# Fitting a nanobody to the ribonuclease P protein

An aspartate sits at the end of a helix on this target, offering its charged side chain to any hydrogen-bond donor within reach. It belongs to the protein component of ribonuclease P from Gammaproteobacteria, part of the enzyme that trims precursor tRNAs.

Target: MVSFSFPRQRRLLSAGDFRHVFDQACYKAYCPGLLLLAAPSQTEETRLGFVIGKKHVRLAVNRNRIKRVVRDSFRHHQHDLPPLDIIVLAVKGAANIDTQQLHGQLDKAWRQLCRKAQTKSHQDGQAPKTRNRAAKHQA

Starting nanobody: EVQLVESGGGLVQAGGSLRLFCAASGFTVGDYSIAWLRQAPGKRREWVALISSFGYLFYADSVKDRFTISRDNAKNTVSLQMNSLKPEDTAIYFCARREPGGYKLWGQGTQVTVSS

The two are predicted to dock like this:
Amino acid sequence: MVSFSFPRQRRLLSAGDFRHVFDQACYKAYCPGLLLLAAPSQTEETRLGFVIGKKHVRLAVNRNRIKRVVRDSFRHHQHDLPPLDIIVLAVKGAANIDTQQLHGQLDKAWRQLCRKAQTKSHQDGQAPKTRNRAAKHQA
Amino acid sequence: EVQLVESGGGLVQAGGSLRLFCAASGFTVGDYSIAWLRQAPGKRREWVALISSFGYLFYADSVKDRFTISRDNAKNTVSLQMNSLKPEDTAIYFCARREPGGYKLWGQGTQVTVSS
């Protein structure tokens, strides 16, 4: 019997989910101490997972703090992201992450992922421009 | 009252083209990210294309270079031009408003059938 459950759709949960991203990653963004790897989502939702190990961030409380800040930032930006499977990895320098500034750094990283994931294609005169804000709100 | 209504579906031969429309009421379409999704019989619903609130365009790999999403702010619509259609594109197509909580506002769907 298959149980209906919707609440888990935002998380990468299985080893297969993580392997998909590592195998198929085609976009990345960087902030100090963190690498964001993204592949096209295997679902219709944008999903988030973490690889933040003791090697880079020794104390569990600090790993959990980083994850909490990243999740909060993701919640504010995920509606403008395409469906991506995203892994946030700790890399060299993760022990020195300043979580007070991390939100601003992540804001830039989400925008970088959007720009890299954008597909250039022909459309009927509605391509994005540097002043697209005015055209988008005037209709 | 806030709603989305799809139109433009139908029967078309493989290799043909079709244009779908998503008309928005009760909100300005340009203020939101609007997506097209589709669901084939017996399959999970899948994302097809997205136009972000900032005007960026995104496509699923299976439709890249064949489908084009666009927005008409004067008519308050989003459209999906579908070229080089294949039988595997057969599905009910939905437009949906993307929100922080996921896809919260949906249209009723329009059927697209591609015969071989």
């Amino acid at each position: 019997m298959v149980s209906f459950s919707f609440p888990r759709q935002r998380r990468l949960l299985s080893a297969g989910d993580f392997r998909h991203v590592f195998d198929q990653a085609c976009y990345k963004a960087y902030c100090p101490g963190l690498l964001l790897l993204a592949a096209p989502s295997q679902t219709e939702e944008t999903r988030l997972g973490f690889v933040i190990g003791k090697k880079h961030v020794r104390l569990a409380v600090n790993r959990n703090r980083i994850k909490r800040v990243v999740r909060d930032s993701f919640r504010h930006h995920q509606h403008d992201l395409p469906p991506l499977d995203i892994i946030v990895l700790a890399v060299k320098g993760a022990a020195n992450i300043d979580t007070q500034q991390l939100h601003g750094q992540l804001d830039k990283a989400w925008r970088q992922l959007c720009r890299k994931a954008q597909t250039k294609s022909h459309q009927d005169g509605q391509a994005p421009k540097t002043r697209n804000r005015a055209a988008k709100h005037q209709a | 009252e806030v709603q989305l209504v799809e139109s433009g579906g139908g029967l078309v031969q493989a290799g043909g083209s079709l244009r779908l429309f998503c008309a928005a009421s009760g909100f300005t379409v340009g203020d939101y990210s609007i997506a097209w999704l589709r669901q084939a019989p017996g399959k999970r619903r899948e994302w097809v294309a997205l136009i972000s609130s900032f005007g960026y365009l995104f496509y699923a790999d299976s439709v890249k270079d064949r489908f084009t999403i666009s927005r008409d702010n004067a008519k308050n619509t989003v459209s999906l031009q579908m070229n080089s259609l294949k039988p595997e594109d057969t599905a009910i197509y939905f437009c949906a408003r993307r929100e922080p909580g996921g896809y919260k506002l949906w249209g009723q769907g329009t059927q697209v059938t591609v015969s071989s």

Nothing here is measured in a lab: a computer model predicts both the structures and the effect of each edit. Numbering runs sequentially along each chain and follows no antibody scheme.

That aspartate, Asp80, initially takes hydrogen bonds from the nanobody's Ser33 and Ser53, in binding loops CDR1 and CDR2. CDR2 also reaches the target around Gln118 and Thr119, while CDR3 meets its Gln78 and His79. Each step edits the working design, the best so far, and is compared with it.

## Step 1. What does S53R+R98Y do across CDR2 and CDR3?

Prediction: The pair is predicted to destabilize the complex severely.

Binder Ser53 holds target Asp80 through both backbone and side chain, and binder Arg98 hydrogen-bonds to the target's Thr46 and the backbone of Gln78 and Leu81. With both replaced, the model cannot place the nanobody reliably. Either edit could disrupt this polar network, and their effects cannot be separated.

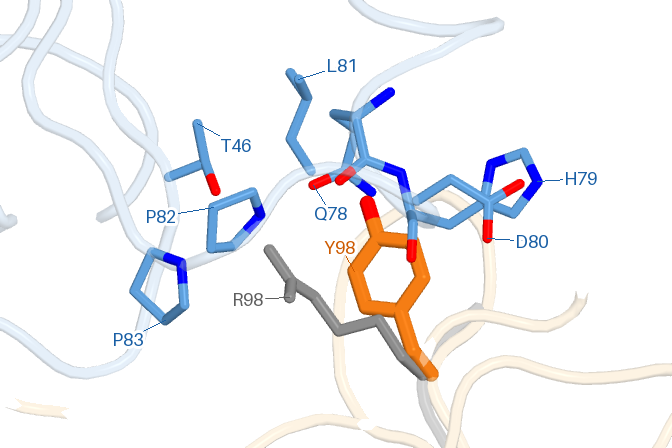
R98Y overlaid on the earlier pose near target Thr46, Gln78 and Leu81, with the old side chain gray, the new one orange and target residues blue. In every panel, a dashed line is a polar contact in that particular model; the text counts only contacts that most of the models share.

## Step 2. How does G30W in CDR1 fare?

Prediction: Predicted binding is weaker.

Binder Gly30 has no consistent target contact, and the tryptophan variant has no dependable placement, so contacts do not explain the loss. The loop may need glycine's flexibility or small size.

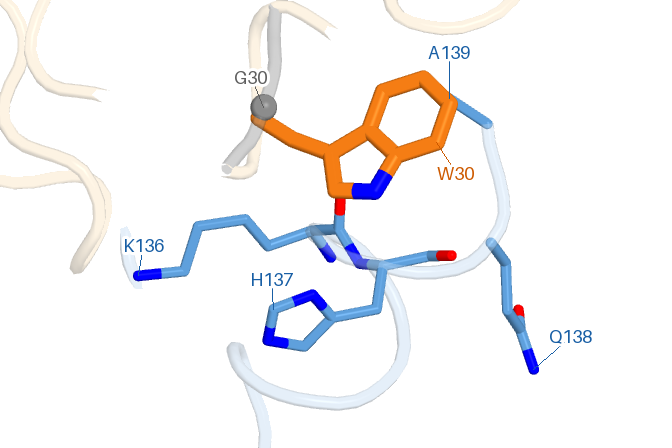
G30W overlaid on the earlier pose, with target Lys136, His137, Gln138 and Ala139.

## Step 3. What happens when Y56F removes a hydroxyl from CDR2?

Prediction: Predicted binding is essentially unchanged.

Binder Tyr56 rests against target Gln118. Phenylalanine keeps that contact and adds the target's Cys114 and Arg115 as the nanobody repositions, without a net benefit. The hydroxyl appears dispensable, and the starting sequence remains the working design.

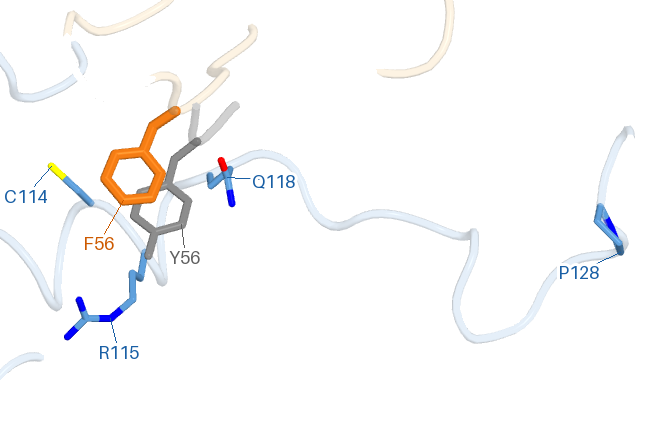
Y56F with target Cys114, Arg115 and Gln118.

## Step 4. What comes of the neighboring CDR2 edits L57H+F58Y?

Prediction: Together they are predicted to boost binding, and both enter the working design.

Binder His57 keeps leucine's backbone-to-backbone hydrogen bond with target Thr119. Binder Tyr58, like phenylalanine, lies against the target's Pro82, Ala117 and Gln118, but in an adjusted pose it also hydrogen-bonds to the backbone of Cys114. Adding a polar anchor while keeping the ring is a plausible benefit, though this step alone cannot assign the credit.

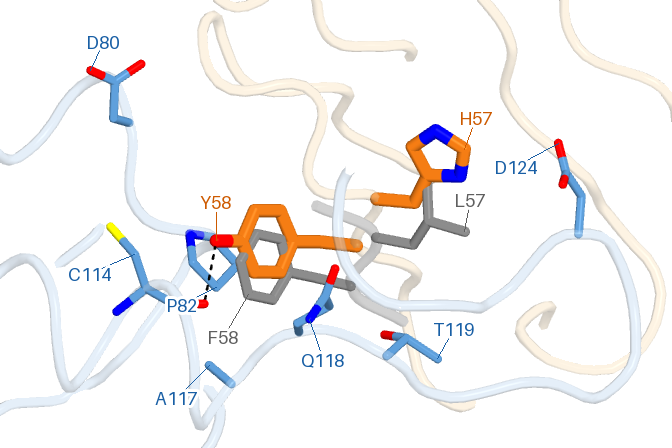
L57H+F58Y with target Pro82, Cys114, Ala117, Gln118 and Thr119.

## Step 5. How does CDR3 respond to G102W?

Prediction: The edit is predicted to stabilize the complex and is carried forward.

Binder Gly102 only grazes target Arg10 and Gln78. Tryptophan settles against both, along with Phe4, Phe6, Pro7, Phe74 and Arg75, and hydrogen-bonds to the target backbone at Ser5. Its broad ring probably suits this mix of aromatic, proline and arginine surfaces.

The nanobody also moves. Its Gly101 gains hydrogen bonds to target Arg75 and Gln78, its Tyr103 lets go of target Glu44 and Glu45, and its Lys104 approaches the similarly charged target Arg10. The gains appear to outweigh those costs.

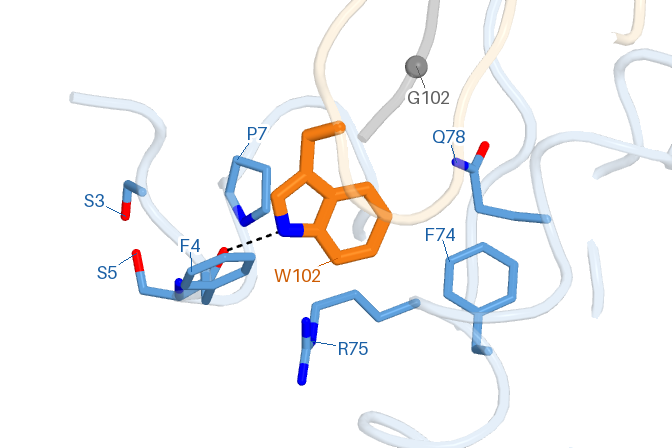
G102W with target Phe4, Ser5, Pro7, Phe74, Arg75 and Gln78.

## Step 6. What if R98T shortens a CDR3 side chain?

Prediction: By the model, the nanobody is far less likely to bind.

In the working design, Arg98 hydrogen-bonds to the backbone and side chain of target Gln78 and leans on His79. Threonine removes a positive charge near target Arg10, yet no convincing complex emerges. It probably lacks the reach to replace arginine's bonds.

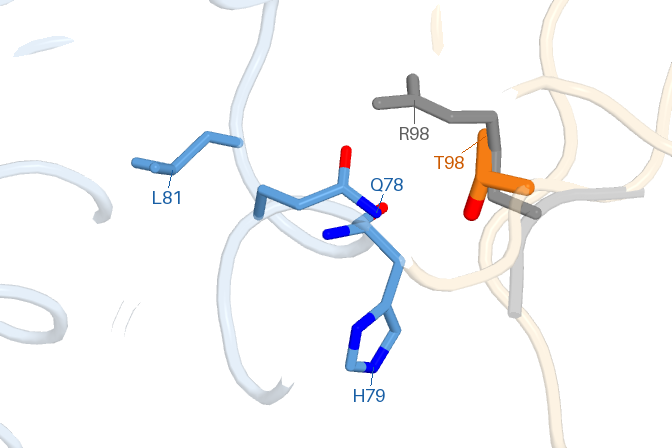
R98T overlaid on the earlier pose, with target Gln78, His79 and Leu81.

## Step 7. What does W102N do in CDR3?

Prediction: Predicted binding is sharply reduced.

Where tryptophan covers the target's aromatic patch, asparagine merely brushes its Gln78. The nanobody shifts, and its Gly101 loses the bonds to target Arg75 and Gln78. This supports a role for the large ring. Since glycine is workable here in earlier designs, asparagine may also bring a cost of its own, perhaps a poorly satisfied polar group.

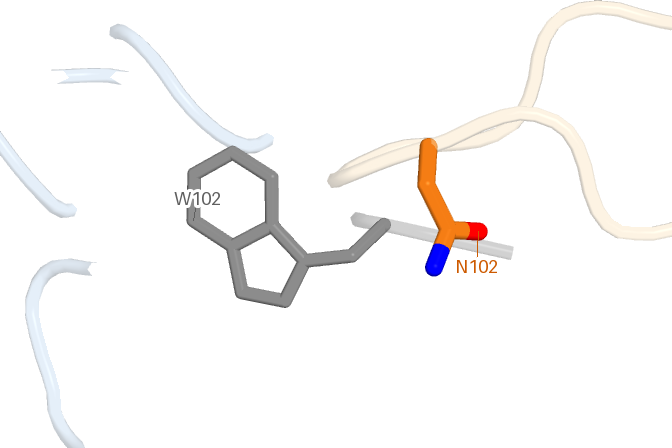
W102N with the old binder overlaid on the new pose and no target residue drawn.

## Step 8. How does S53D+E99T play out in CDR2 and CDR3?

Prediction: The combination is predicted to diminish binding greatly.

Binder Ser53 hydrogen-bonds to target Asp80, whereas binder Glu99 only skims target Gln78 and His79. The variant's position on the target is uncertain. Repulsion between the new aspartate and Asp80 is a reasonable suspect, but neither edit is tested alone.

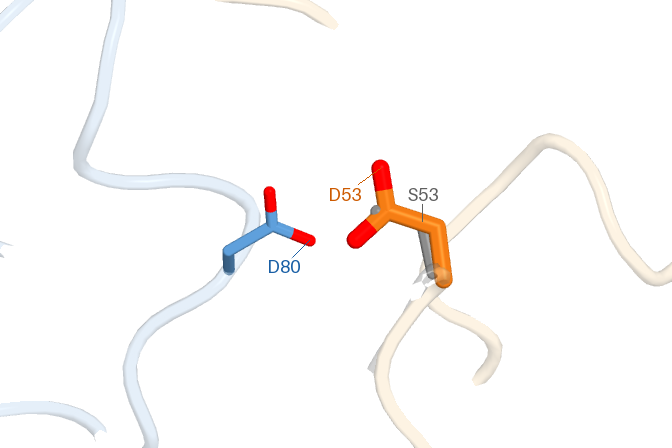
S53D overlaid on the earlier pose, with target Asp80.

## Step 9. What follows from Y58T in CDR2?

Prediction: Predicted binding is much weaker.

Binder Tyr58 spans the target's Pro82, Ala117 and Gln118 and bonds to the Cys114 backbone. With threonine, the model finds no trustworthy arrangement. Both side chains carry a hydroxyl, so the ring's surface and reach are probably what is missed.

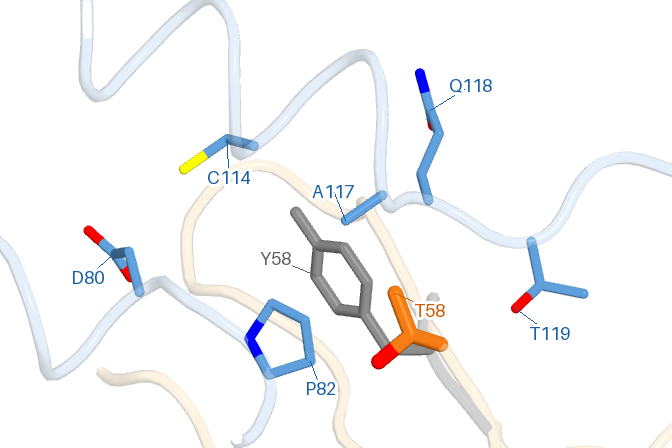
Y58T overlaid on the earlier pose, with target Pro82, Cys114, Ala117 and Gln118.

## Step 10. What is the effect of S52H in CDR2?

Prediction: This edit is predicted to destabilize the complex substantially.

Binder Ser52 makes only glancing contact with target Asp80, yet the histidine variant cannot be docked with any certainty. A ring may crowd the neighboring hydrogen bonds to that aspartate. A light contact need not mean spare room.

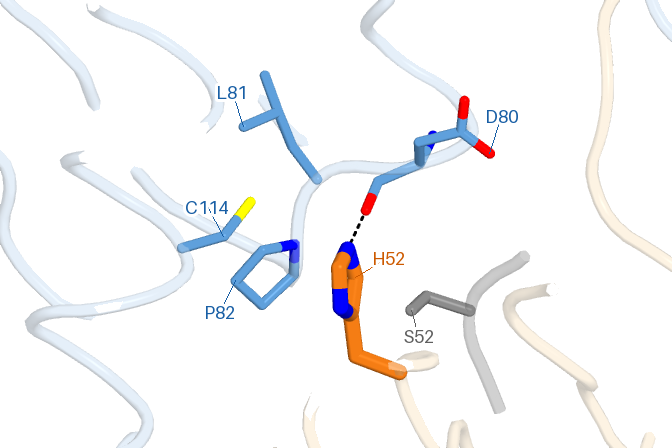
S52H with target Asp80, Leu81, Pro82 and Cys114.

## Step 11. How does Y59R at the end of CDR2 fare?

Prediction: Predicted binding is improved, so Arg59 joins the working design.

Tyrosine and arginine both touch target Thr119 and hydrogen-bond to it through their backbone. The nanobody resettles, bringing its Leu50 against target Leu81. That indirect gain may contribute, since the unchanged contacts at position 59 offer no explanation.

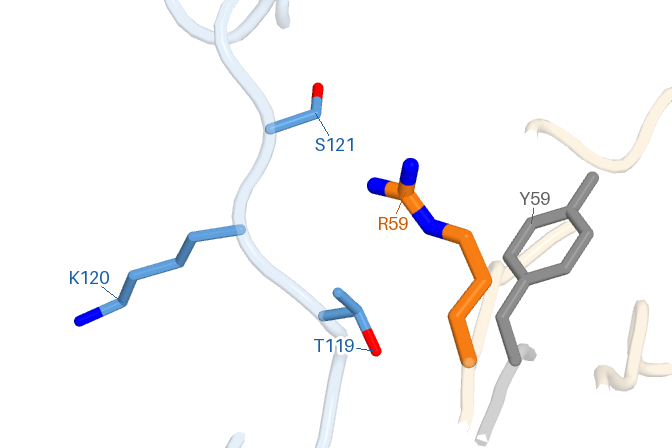
Y59R with target Thr119, Lys120 and Ser121.

## Step 12. What if F54D adds a charge to CDR2?

Prediction: The model makes this variant much less likely to bind.

Binder Phe54 lies against target Asp80, and with aspartate in its place no reliable binding geometry is found. The edit probably both removes a packing surface and sets two negative charges side by side.

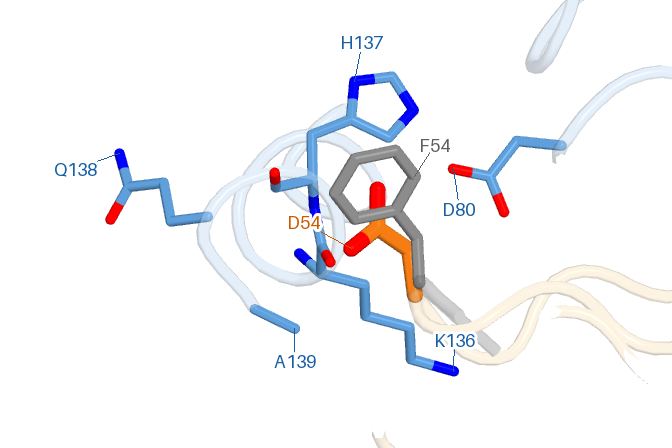
F54D overlaid on the earlier pose, with target Asp80 and Lys136 through Ala139.

## Step 13. What if E99Q removes a charge from CDR3?

Prediction: Predicted binding is stronger, and the working design takes on Gln99.

Glutamate and glutamine alike make only marginal contact with target Gln78 and His79, so contacts do not account for the gain. A neutral amide may be easier to accommodate at the edge of the interface.

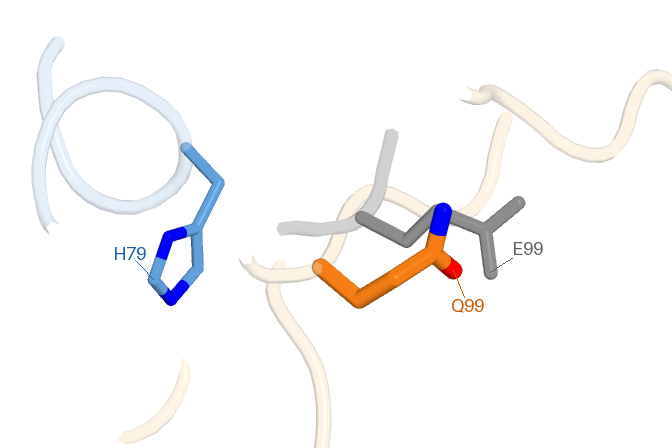
E99Q with target His79.

## Step 14. What does I51L do within CDR2?

Prediction: Predicted binding stays about level, and the working design keeps Ile51.

Neither side chain makes a lasting contact with the target. Exchanging these similar hydrophobic residues probably leaves the binding surface much as it is.

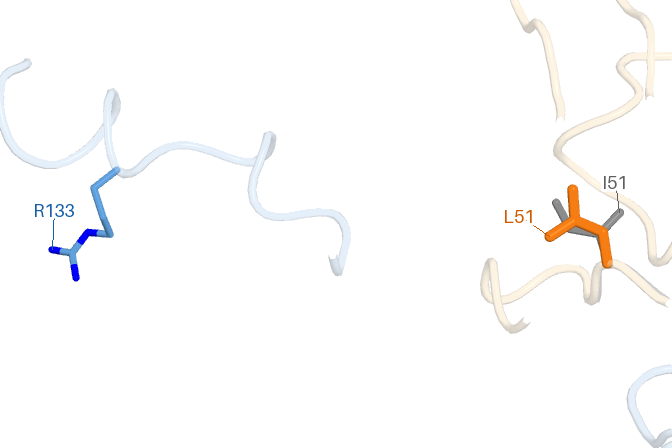
I51L with target Arg133.

## Step 15. How does L50Y at the start of CDR2 turn out?

Prediction: It is predicted to diminish binding steeply.

Binder Leu50 sits against target Leu81, while the tyrosine variant leaves the model unsure where the nanobody belongs. A longer, rigid ring may not fit between the two proteins here.

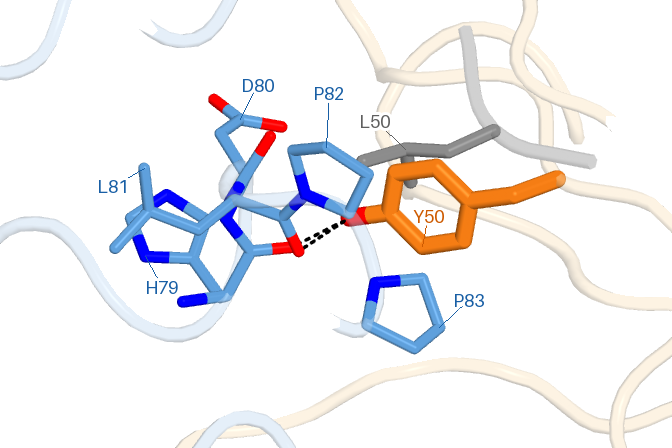
L50Y overlaid on the earlier pose, with target His79 through Pro83.

## Step 16. What happens when H57L restores the original CDR2 residue?

Prediction: Predicted binding is about the same, and His57 stays.

Both residues make the backbone hydrogen bond to target Thr119. Binder Arg98 loses its bond to the side chain of target Gln78 at no evident cost. The result suggests that F58Y supplies the gain in step 4, although other positions have changed since then.

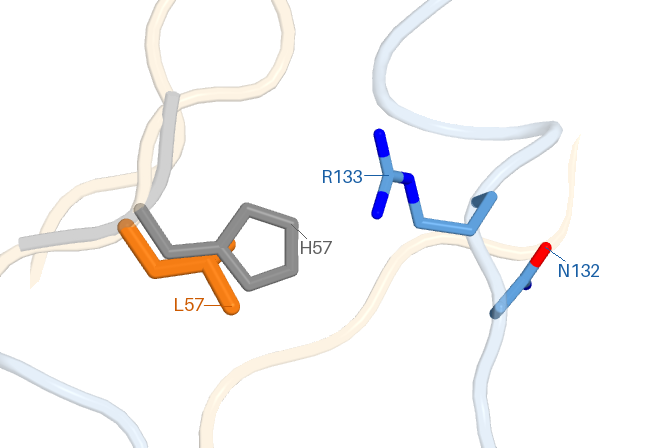
H57L with target Asn132 and Arg133.

## The resulting design

The best design is the one from step 13, carrying L57H+F58Y+Y59R+E99Q+G102W. Its predicted binding is far stronger than that of the starting nanobody, and the model is confident about its interface.

Final nanobody: EVQLVESGGGLVQAGGSLRLFCAASGFTVGDYSIAWLRQAPGKRREWVALISSFGYHYRADSVKDRFTISRDNAKNTVSLQMNSLKPEDTAIYFCARRQPGWYKLWGQGTQVTVSS

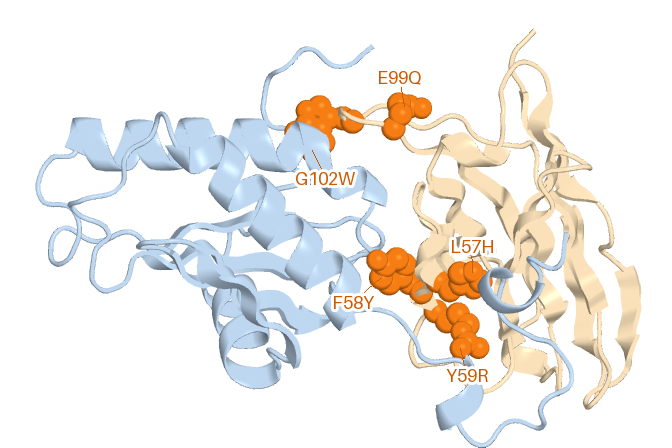
The whole final complex, with the target pale blue, the binder pale orange and side chains that differ from the start as orange spheres.

## What this target wants

The predictions favor small hydrogen-bonding side chains around target Asp80, supplied by the binder's Ser33, Ser52 and Ser53, with its Phe54 alongside and its Leu50 against target Leu81. At binder position 58 they favor an aromatic ring, probably best a tyrosine that can bond to the target's Cys114 backbone.

In CDR3, they favor the long, hydrogen-bonding Arg98 beside target Gln78, and Trp102 against the target patch around Phe6, Pro7 and Phe74. Binder Arg59 and Gln99 are also preferred, for less obvious reasons, while positions 51, 56 and 57 tolerate the alternatives tried.

By the model, the things to avoid in the binder are extra bulk at 30, 50 or 52, short polar replacements at 58, 98 or 102, and negative charge beside the target's Asp80.